A tyrosine on a surface loop was the landmark of this site on the peptidase C39-like domain-containing protein from Treponema. The site also offered a leucine and valine patch and a helix bearing lysines, all faced by the strands and loops of a 75-residue minibinder.

Target: MIDTILKQNSKGMYKDIREVGCFFVSCLTIAQMKEGKTLTVEQYNSLWDEAHKAGYMYERRVLVSDKIINLAFKSLGSSKKAFEVGTDQADFYDWVKSHPDYKKVDACIEKIEQEEGAAYPYHFRVVNKEGELLFDPYSPQVKKGGSERIIWYRIIDKA

Starting binder: MVLYDDGRARITYEKDDDGDPLIRIVPDGVVTVIVLEELDNDDPDTVRYRLSIITVDPNDNRLAVHRLITRRRRR

Folding the sequences together gives this model.
């Protein structure tokens, strides 16, 4: 199941998705993992366009990530909705379990620092709330030099 | 819809696919988005919103604030 979820650099993705789409693809991955269903390349491209048109992205940057997850849920036929519940700096990783919103966390996206010398300074990937990697949007897996931030999501099923 | 544009800063208003008001403010490559999202609510005398303010710079440095607002319905 996870091994059939497409990477940002899959053939047929828009150039912008392949180059800078890791946050966007991480959002789409969360919806696919929660539904046990996958999206096609054509749906990735269409959702990229929809997210920009809706105002959830600006000039290839993700703004309203939980609403991008929700676009993907809709494309999968799901009534689930994600809500961002917090953003935490990775320096406080060990205390994260004591954070008042920890028990509400159903999904996470980590912004990592790439290793020195990489073409881009940052990368986004799907992790669990303990910070363990669940899915890297890029193949081969991007090497982690550090962790900058973890974004937390609560997912509510309103069916 | 463009609410303000002086060549340095641009402010837009739109409704997203959920019908939620969304305001963007785009000065010098730093983007702030304000989203007012109506939440499900079982009390017919009140309405609940989530107010989200999210700022993203060109390096994807991101700050986000989410607040719950409950208001009495009038009339």

Every verdict on binding here came from scoring the interface of a predicted structure, and nothing was measured. Each trial modified the best design so far, called the reference.

## Trial 1: position 14

The replacement E14→Q altered a binder glutamate that only grazed target A54. The modelled interface improved greatly, and this variant became the reference. Q14 hydrogen-bonded to the backbone of target K53 and A54, while binder D17 gained contacts with target Y56 and L71. The amide probably helped because, unlike a carboxylate, it can donate hydrogen bonds to carbonyls at a helix end.

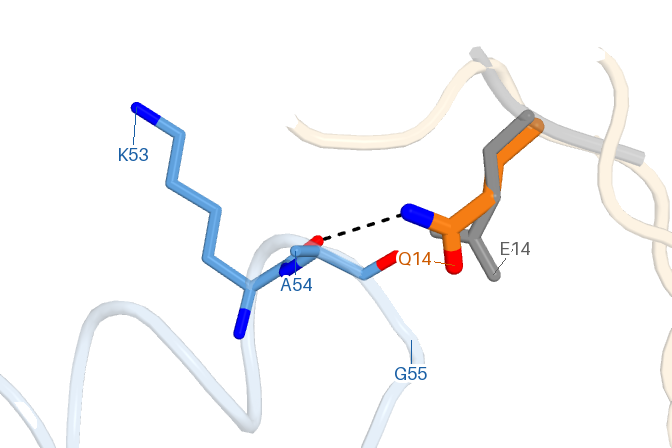
E14→Q beside target K53, A54 and G55, with the old side chain gray, the new one orange and target residues blue. Dashes in these pictures mark polar contacts in a single prediction; a bond that most other predictions lack is treated as absent in the text.

## Trial 2: positions 16, 18 and 61

D16→E, D18→W and N61→E came together. On the target, D16 had engaged Y56 and K67, D18 had paired with K67 and K74, and N61 had hydrogen-bonded to K111. The variant ranked far worse. E16 and W18 lay against the helix carrying target K53 and A54, and the lost salt bridges plausibly contributed.

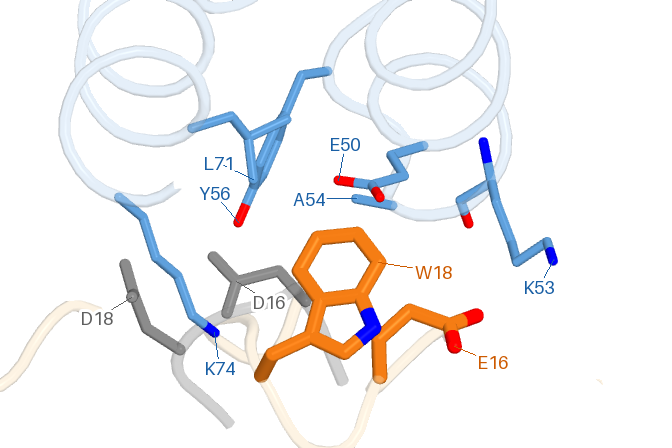
D18→W and D16→E near target E50, K53, A54 and Y56, with the old binder laid onto the new pose.

## Trial 3: positions 16, 66 and 68

D16→Y changed the same aspartate, alongside H66→R and L68→I, whose original side chains rested on target E84 and W95, respectively. By the model, binding became much less likely. R66 formed a salt bridge with target E84, but Y16 abandoned target Y56 and K67, and I68 found no steady partner. Those losses may have outweighed the new pairing.

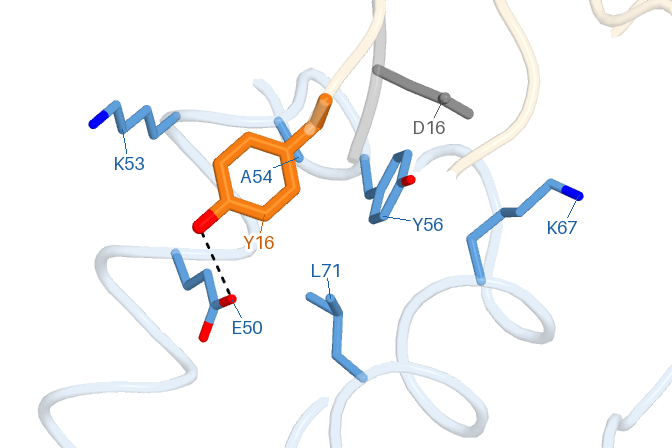
D16→Y among target E50, K53, Y56, K67 and L71.

## Trial 4: positions 37, 62 and 68

The replacements were E37→R, R62→V and L68→P. E37 had paired with target K67, R62 had engaged target L63, E84 and R149, and L68 had touched target W95. The design ranked far worse and could not be placed reliably. Charge reversal, a lost arginine and proline within a strand were all possible causes.

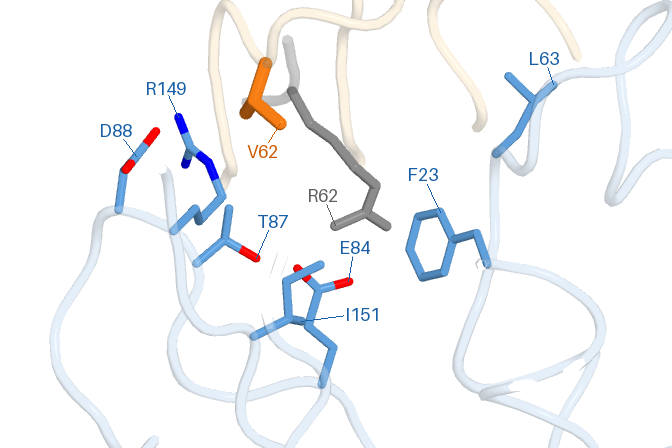
R62→V near target L63, E84 and R149, with the variant laid onto the earlier pose.

## Trial 5: positions 24, 57 and 60

R24→T, D57→W and D60→R affected residues contacting, in turn, the target's M57 and Y58, its R61, and its K111 and F124. A much weaker binder was expected. The model settled on no trustworthy arrangement, so contacts could not explain the drop.

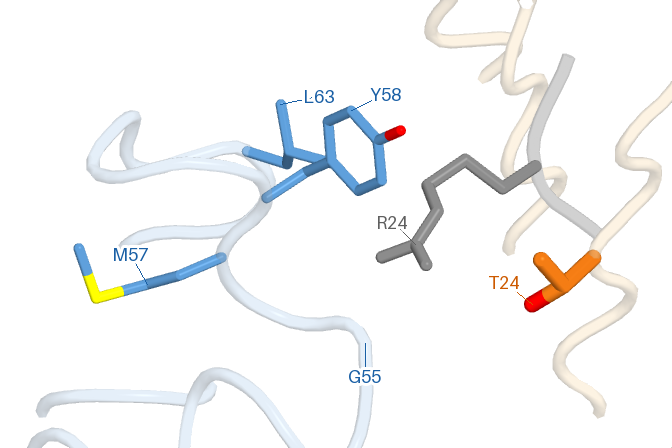
R24→T beside target G55, M57, Y58 and L63.

## Trial 6: position 59

N59→V changed a loop residue whose backbone hydrogen-bonded to target K111. This alone made binding far less likely, by the model, and left the binder's placement uncertain. Asparagine adopts turn conformations that branched valine resists, so the loop's shape may have suffered.

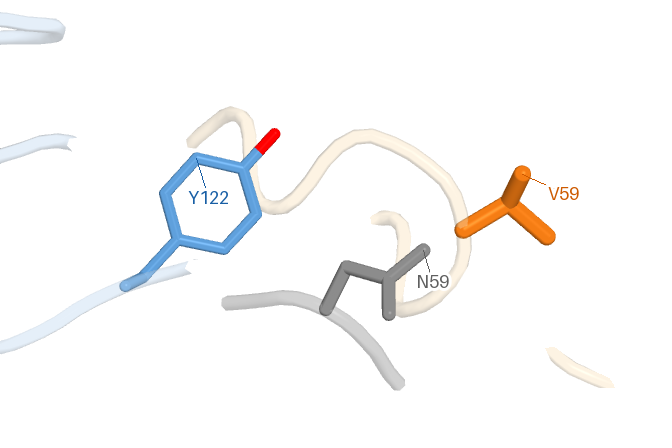
N59→V near target Y122, with the variant laid onto the earlier pose.

## Trial 7: positions 17, 31 and 64

Next came D17→N, V31→K and A64→L. D17 had contacted target Y56, L71 and K74, V31 had nestled against target Y58 and L63, and A64 had brushed target E84. The variant ranked far worse, with no dependable pose. Lysine on a hydrophobic patch was one suspect, though never tested alone.

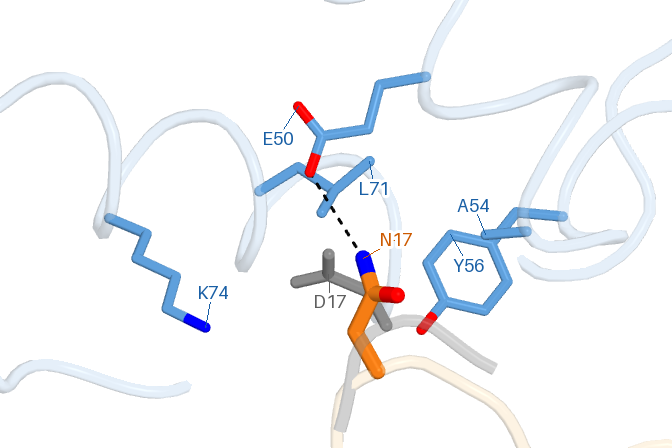
D17→N near target Y56, L71 and K74.

## Trial 8: position 58

P58→Q replaced a loop proline that scarcely reached target R61. The modelled interface deteriorated. Glutamine made equally little contact, while neighbouring interactions shifted and binder G29 and R62 each lost a hydrogen bond. Proline's contribution was probably to restrain the loop.

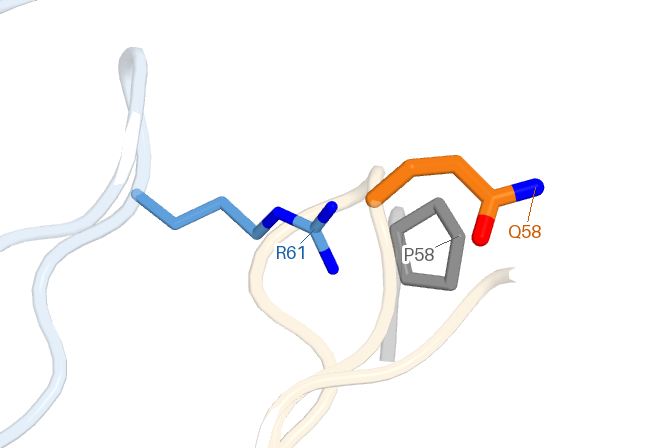
P58→Q beside target R61.

## Trial 9: positions 14, 29 and 37

Q14→I, G29→W and E37→W altered residues that hydrogen-bonded to target K53 and A54, hydrogen-bonded to target R61, and paired with target K67, respectively. The result was expected to be a far weaker binder. I14 leaned on target A54, W29 barely met target R61, and W37 covered target D66, K67 and F83. Packing apparently did not compensate for the missing polar bonds.

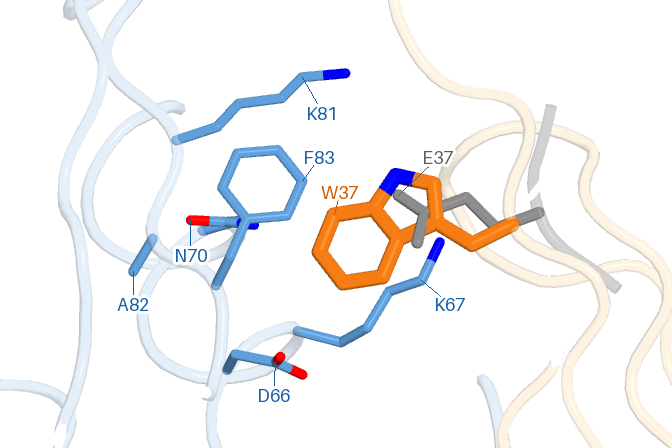
E37→W among target D66, K67, K81 and F83.

## Trial 10: positions 20, 40 and 50

D20→L, D40→L and R50→K changed the salt-bridge partners of target K67, K158 and D66, respectively. The modelled interface deteriorated sharply. K50 kept its bridge, but L20 hardly reached target K67 and L40 merely lay against target I156 and K158. Removing acids opposite lysines was a likely cost.

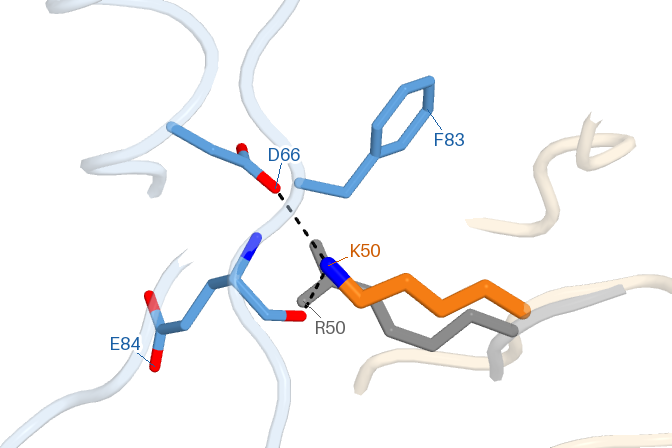
R50→K near target D66, F83 and E84, with the old binder laid onto the new pose.

## Trial 11: positions 39, 48 and 61

L39→M, R48→M and N61→H were combined. L39 had touched target F83, R48 had lacked a steady partner, and N61 had bonded to target K111. The design ranked far worse. Both methionines reached target Y102 and H61 added target Y122, yet binder R24, V56 and R62 lost hydrogen bonds to target M57, R61 and L63. That loop may have mattered more than the added contacts.

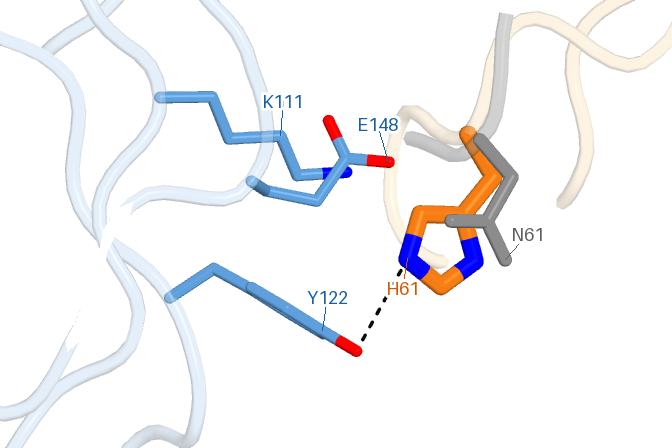
N61→H beside target K111, Y122 and E148.

## Trial 12: positions 9, 17 and 72

Of A9→V, D17→A and R72→P, only the second involved a steady contact, with D17 touching target Y56, L71 and K74. The variant was more likely to bind, by the model, and all three replacements entered the reference. A17 retained the backbone hydrogen bond and packing with target Y56, so the salt bridge to target K74 seemed dispensable. Binder R50 and L68 gained contacts with target F92 and D91, respectively, but no single replacement could be credited.

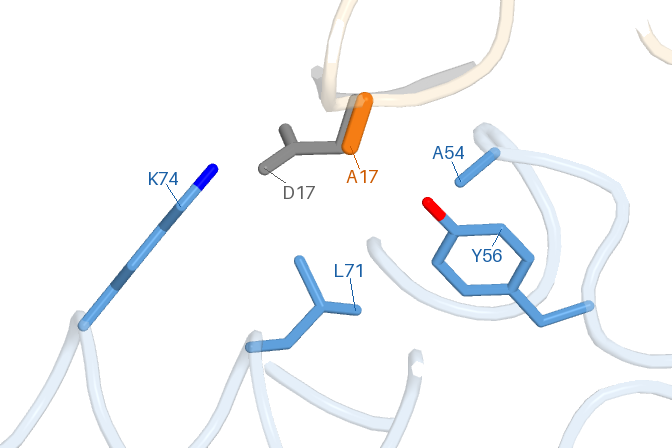
D17→A near target A54, Y56, L71 and K74.

## Trial 13: positions 57, 58 and 68

D57→N and P58→V changed residues beside target R61, while L68→Q replaced a leucine lying on target D91, F92 and W95. This ranked worse than the new reference. N57 preserved the backbone bond to target R61, but Q68 made no lasting contact, and binder L39, R48 and R50 lost their packing on target W95 or F92. Either that loosening or the missing proline could have been responsible.

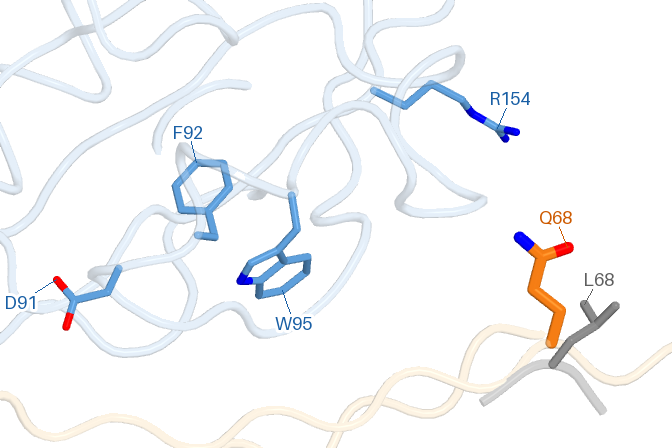
L68→Q near target D91, F92 and W95.

## Trial 14: position 58

P58→E put an acid where proline had skimmed target R61. A weaker binder was predicted. E58 formed no salt bridge with that arginine, and some distant packing on target F92 and W95 disappeared. Again, loop geometry seemed the likelier issue.

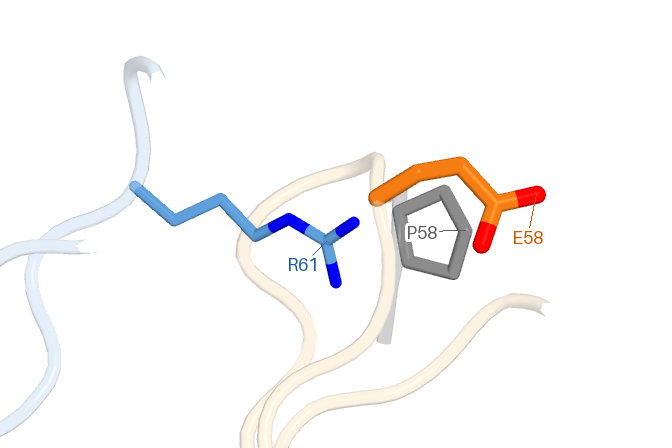
P58→E beside target R61.

## Trial 15: position 29

G29→L added a side chain where the binder's backbone hydrogen-bonded to target R61. The variant ranked far worse. That bond survived, leaving the drop unexplained by contacts. A turn that needs glycine would fit both this result and the earlier tryptophan variant.

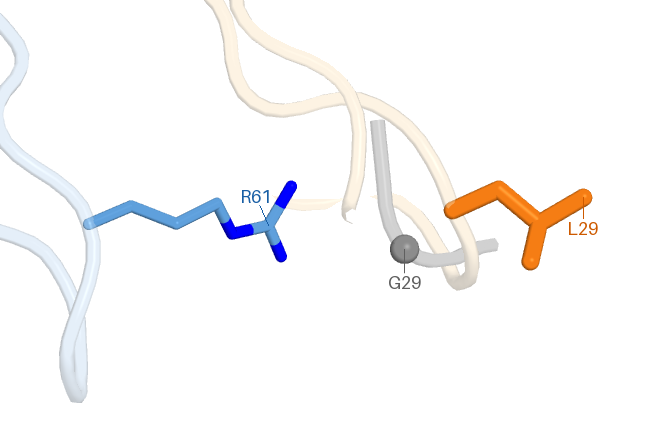
G29→L beside target R61.

## Trial 16: position 22

L22→A shortened a side chain resting on target G55 and Y56. The modelled interface deteriorated. A22 had no steady contact, and binder V56 lost its backbone bond to target R61. Alanine was presumably too small to cover the tyrosine.

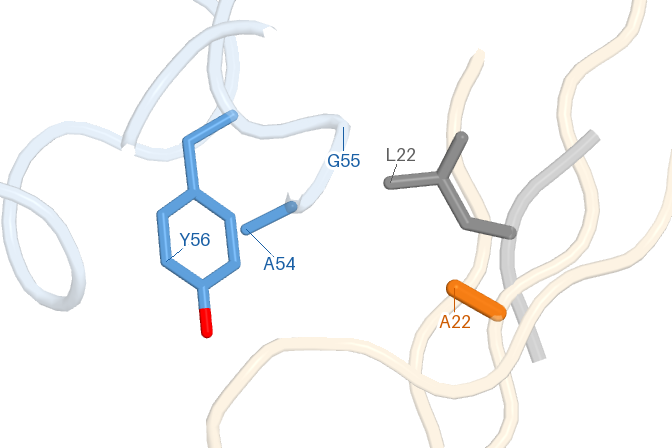
L22→A near target A54, G55 and Y56.

## What the predictions favored

The best design came from trial 12. It carried A9→V, E14→Q, D17→A and R72→P, ranked far better than the start, and had a confidently predicted interface.

Final binder: MVLYDDGRVRITYQKDADGDPLIRIVPDGVVTVIVLEELDNDDPDTVRYRLSIITVDPNDNRLAVHRLITRPRRR

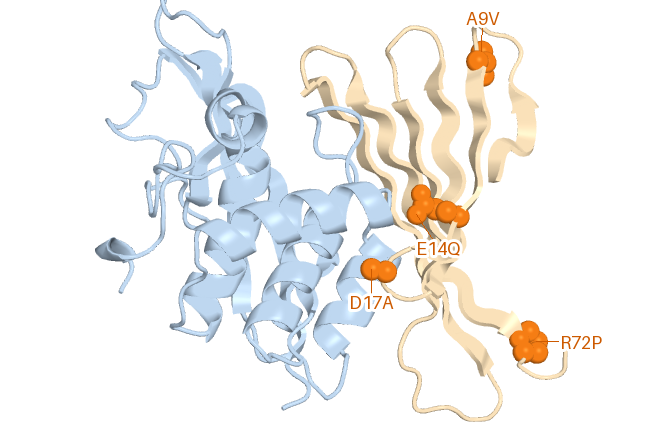
The final complex, with the target pale blue, the binder pale orange and side chains differing from the start as orange spheres.

The predictions favored a binder that followed the target loop from Y56 to V64, covering it with hydrophobic L22, V26, V31, V33 and I54 and hydrogen-bonding to its backbone through R24 and R62. The clearest single gain was an amide at binder position 14, facing the backbone of target K53 and A54.

Evidence from combined replacements was less direct. It favored acids at binder positions 16, 18, 20, 37 and 40 opposite target lysines, and leucine at 68 against target F92 and W95, while alanine sufficed at 17.

The changes to avoid, by the model, were shrinking binder L22, trading polar bonds for hydrophobic bulk, and replacing binder G29, P58 or N59, loop residues that probably mattered for shape despite making little side-chain contact.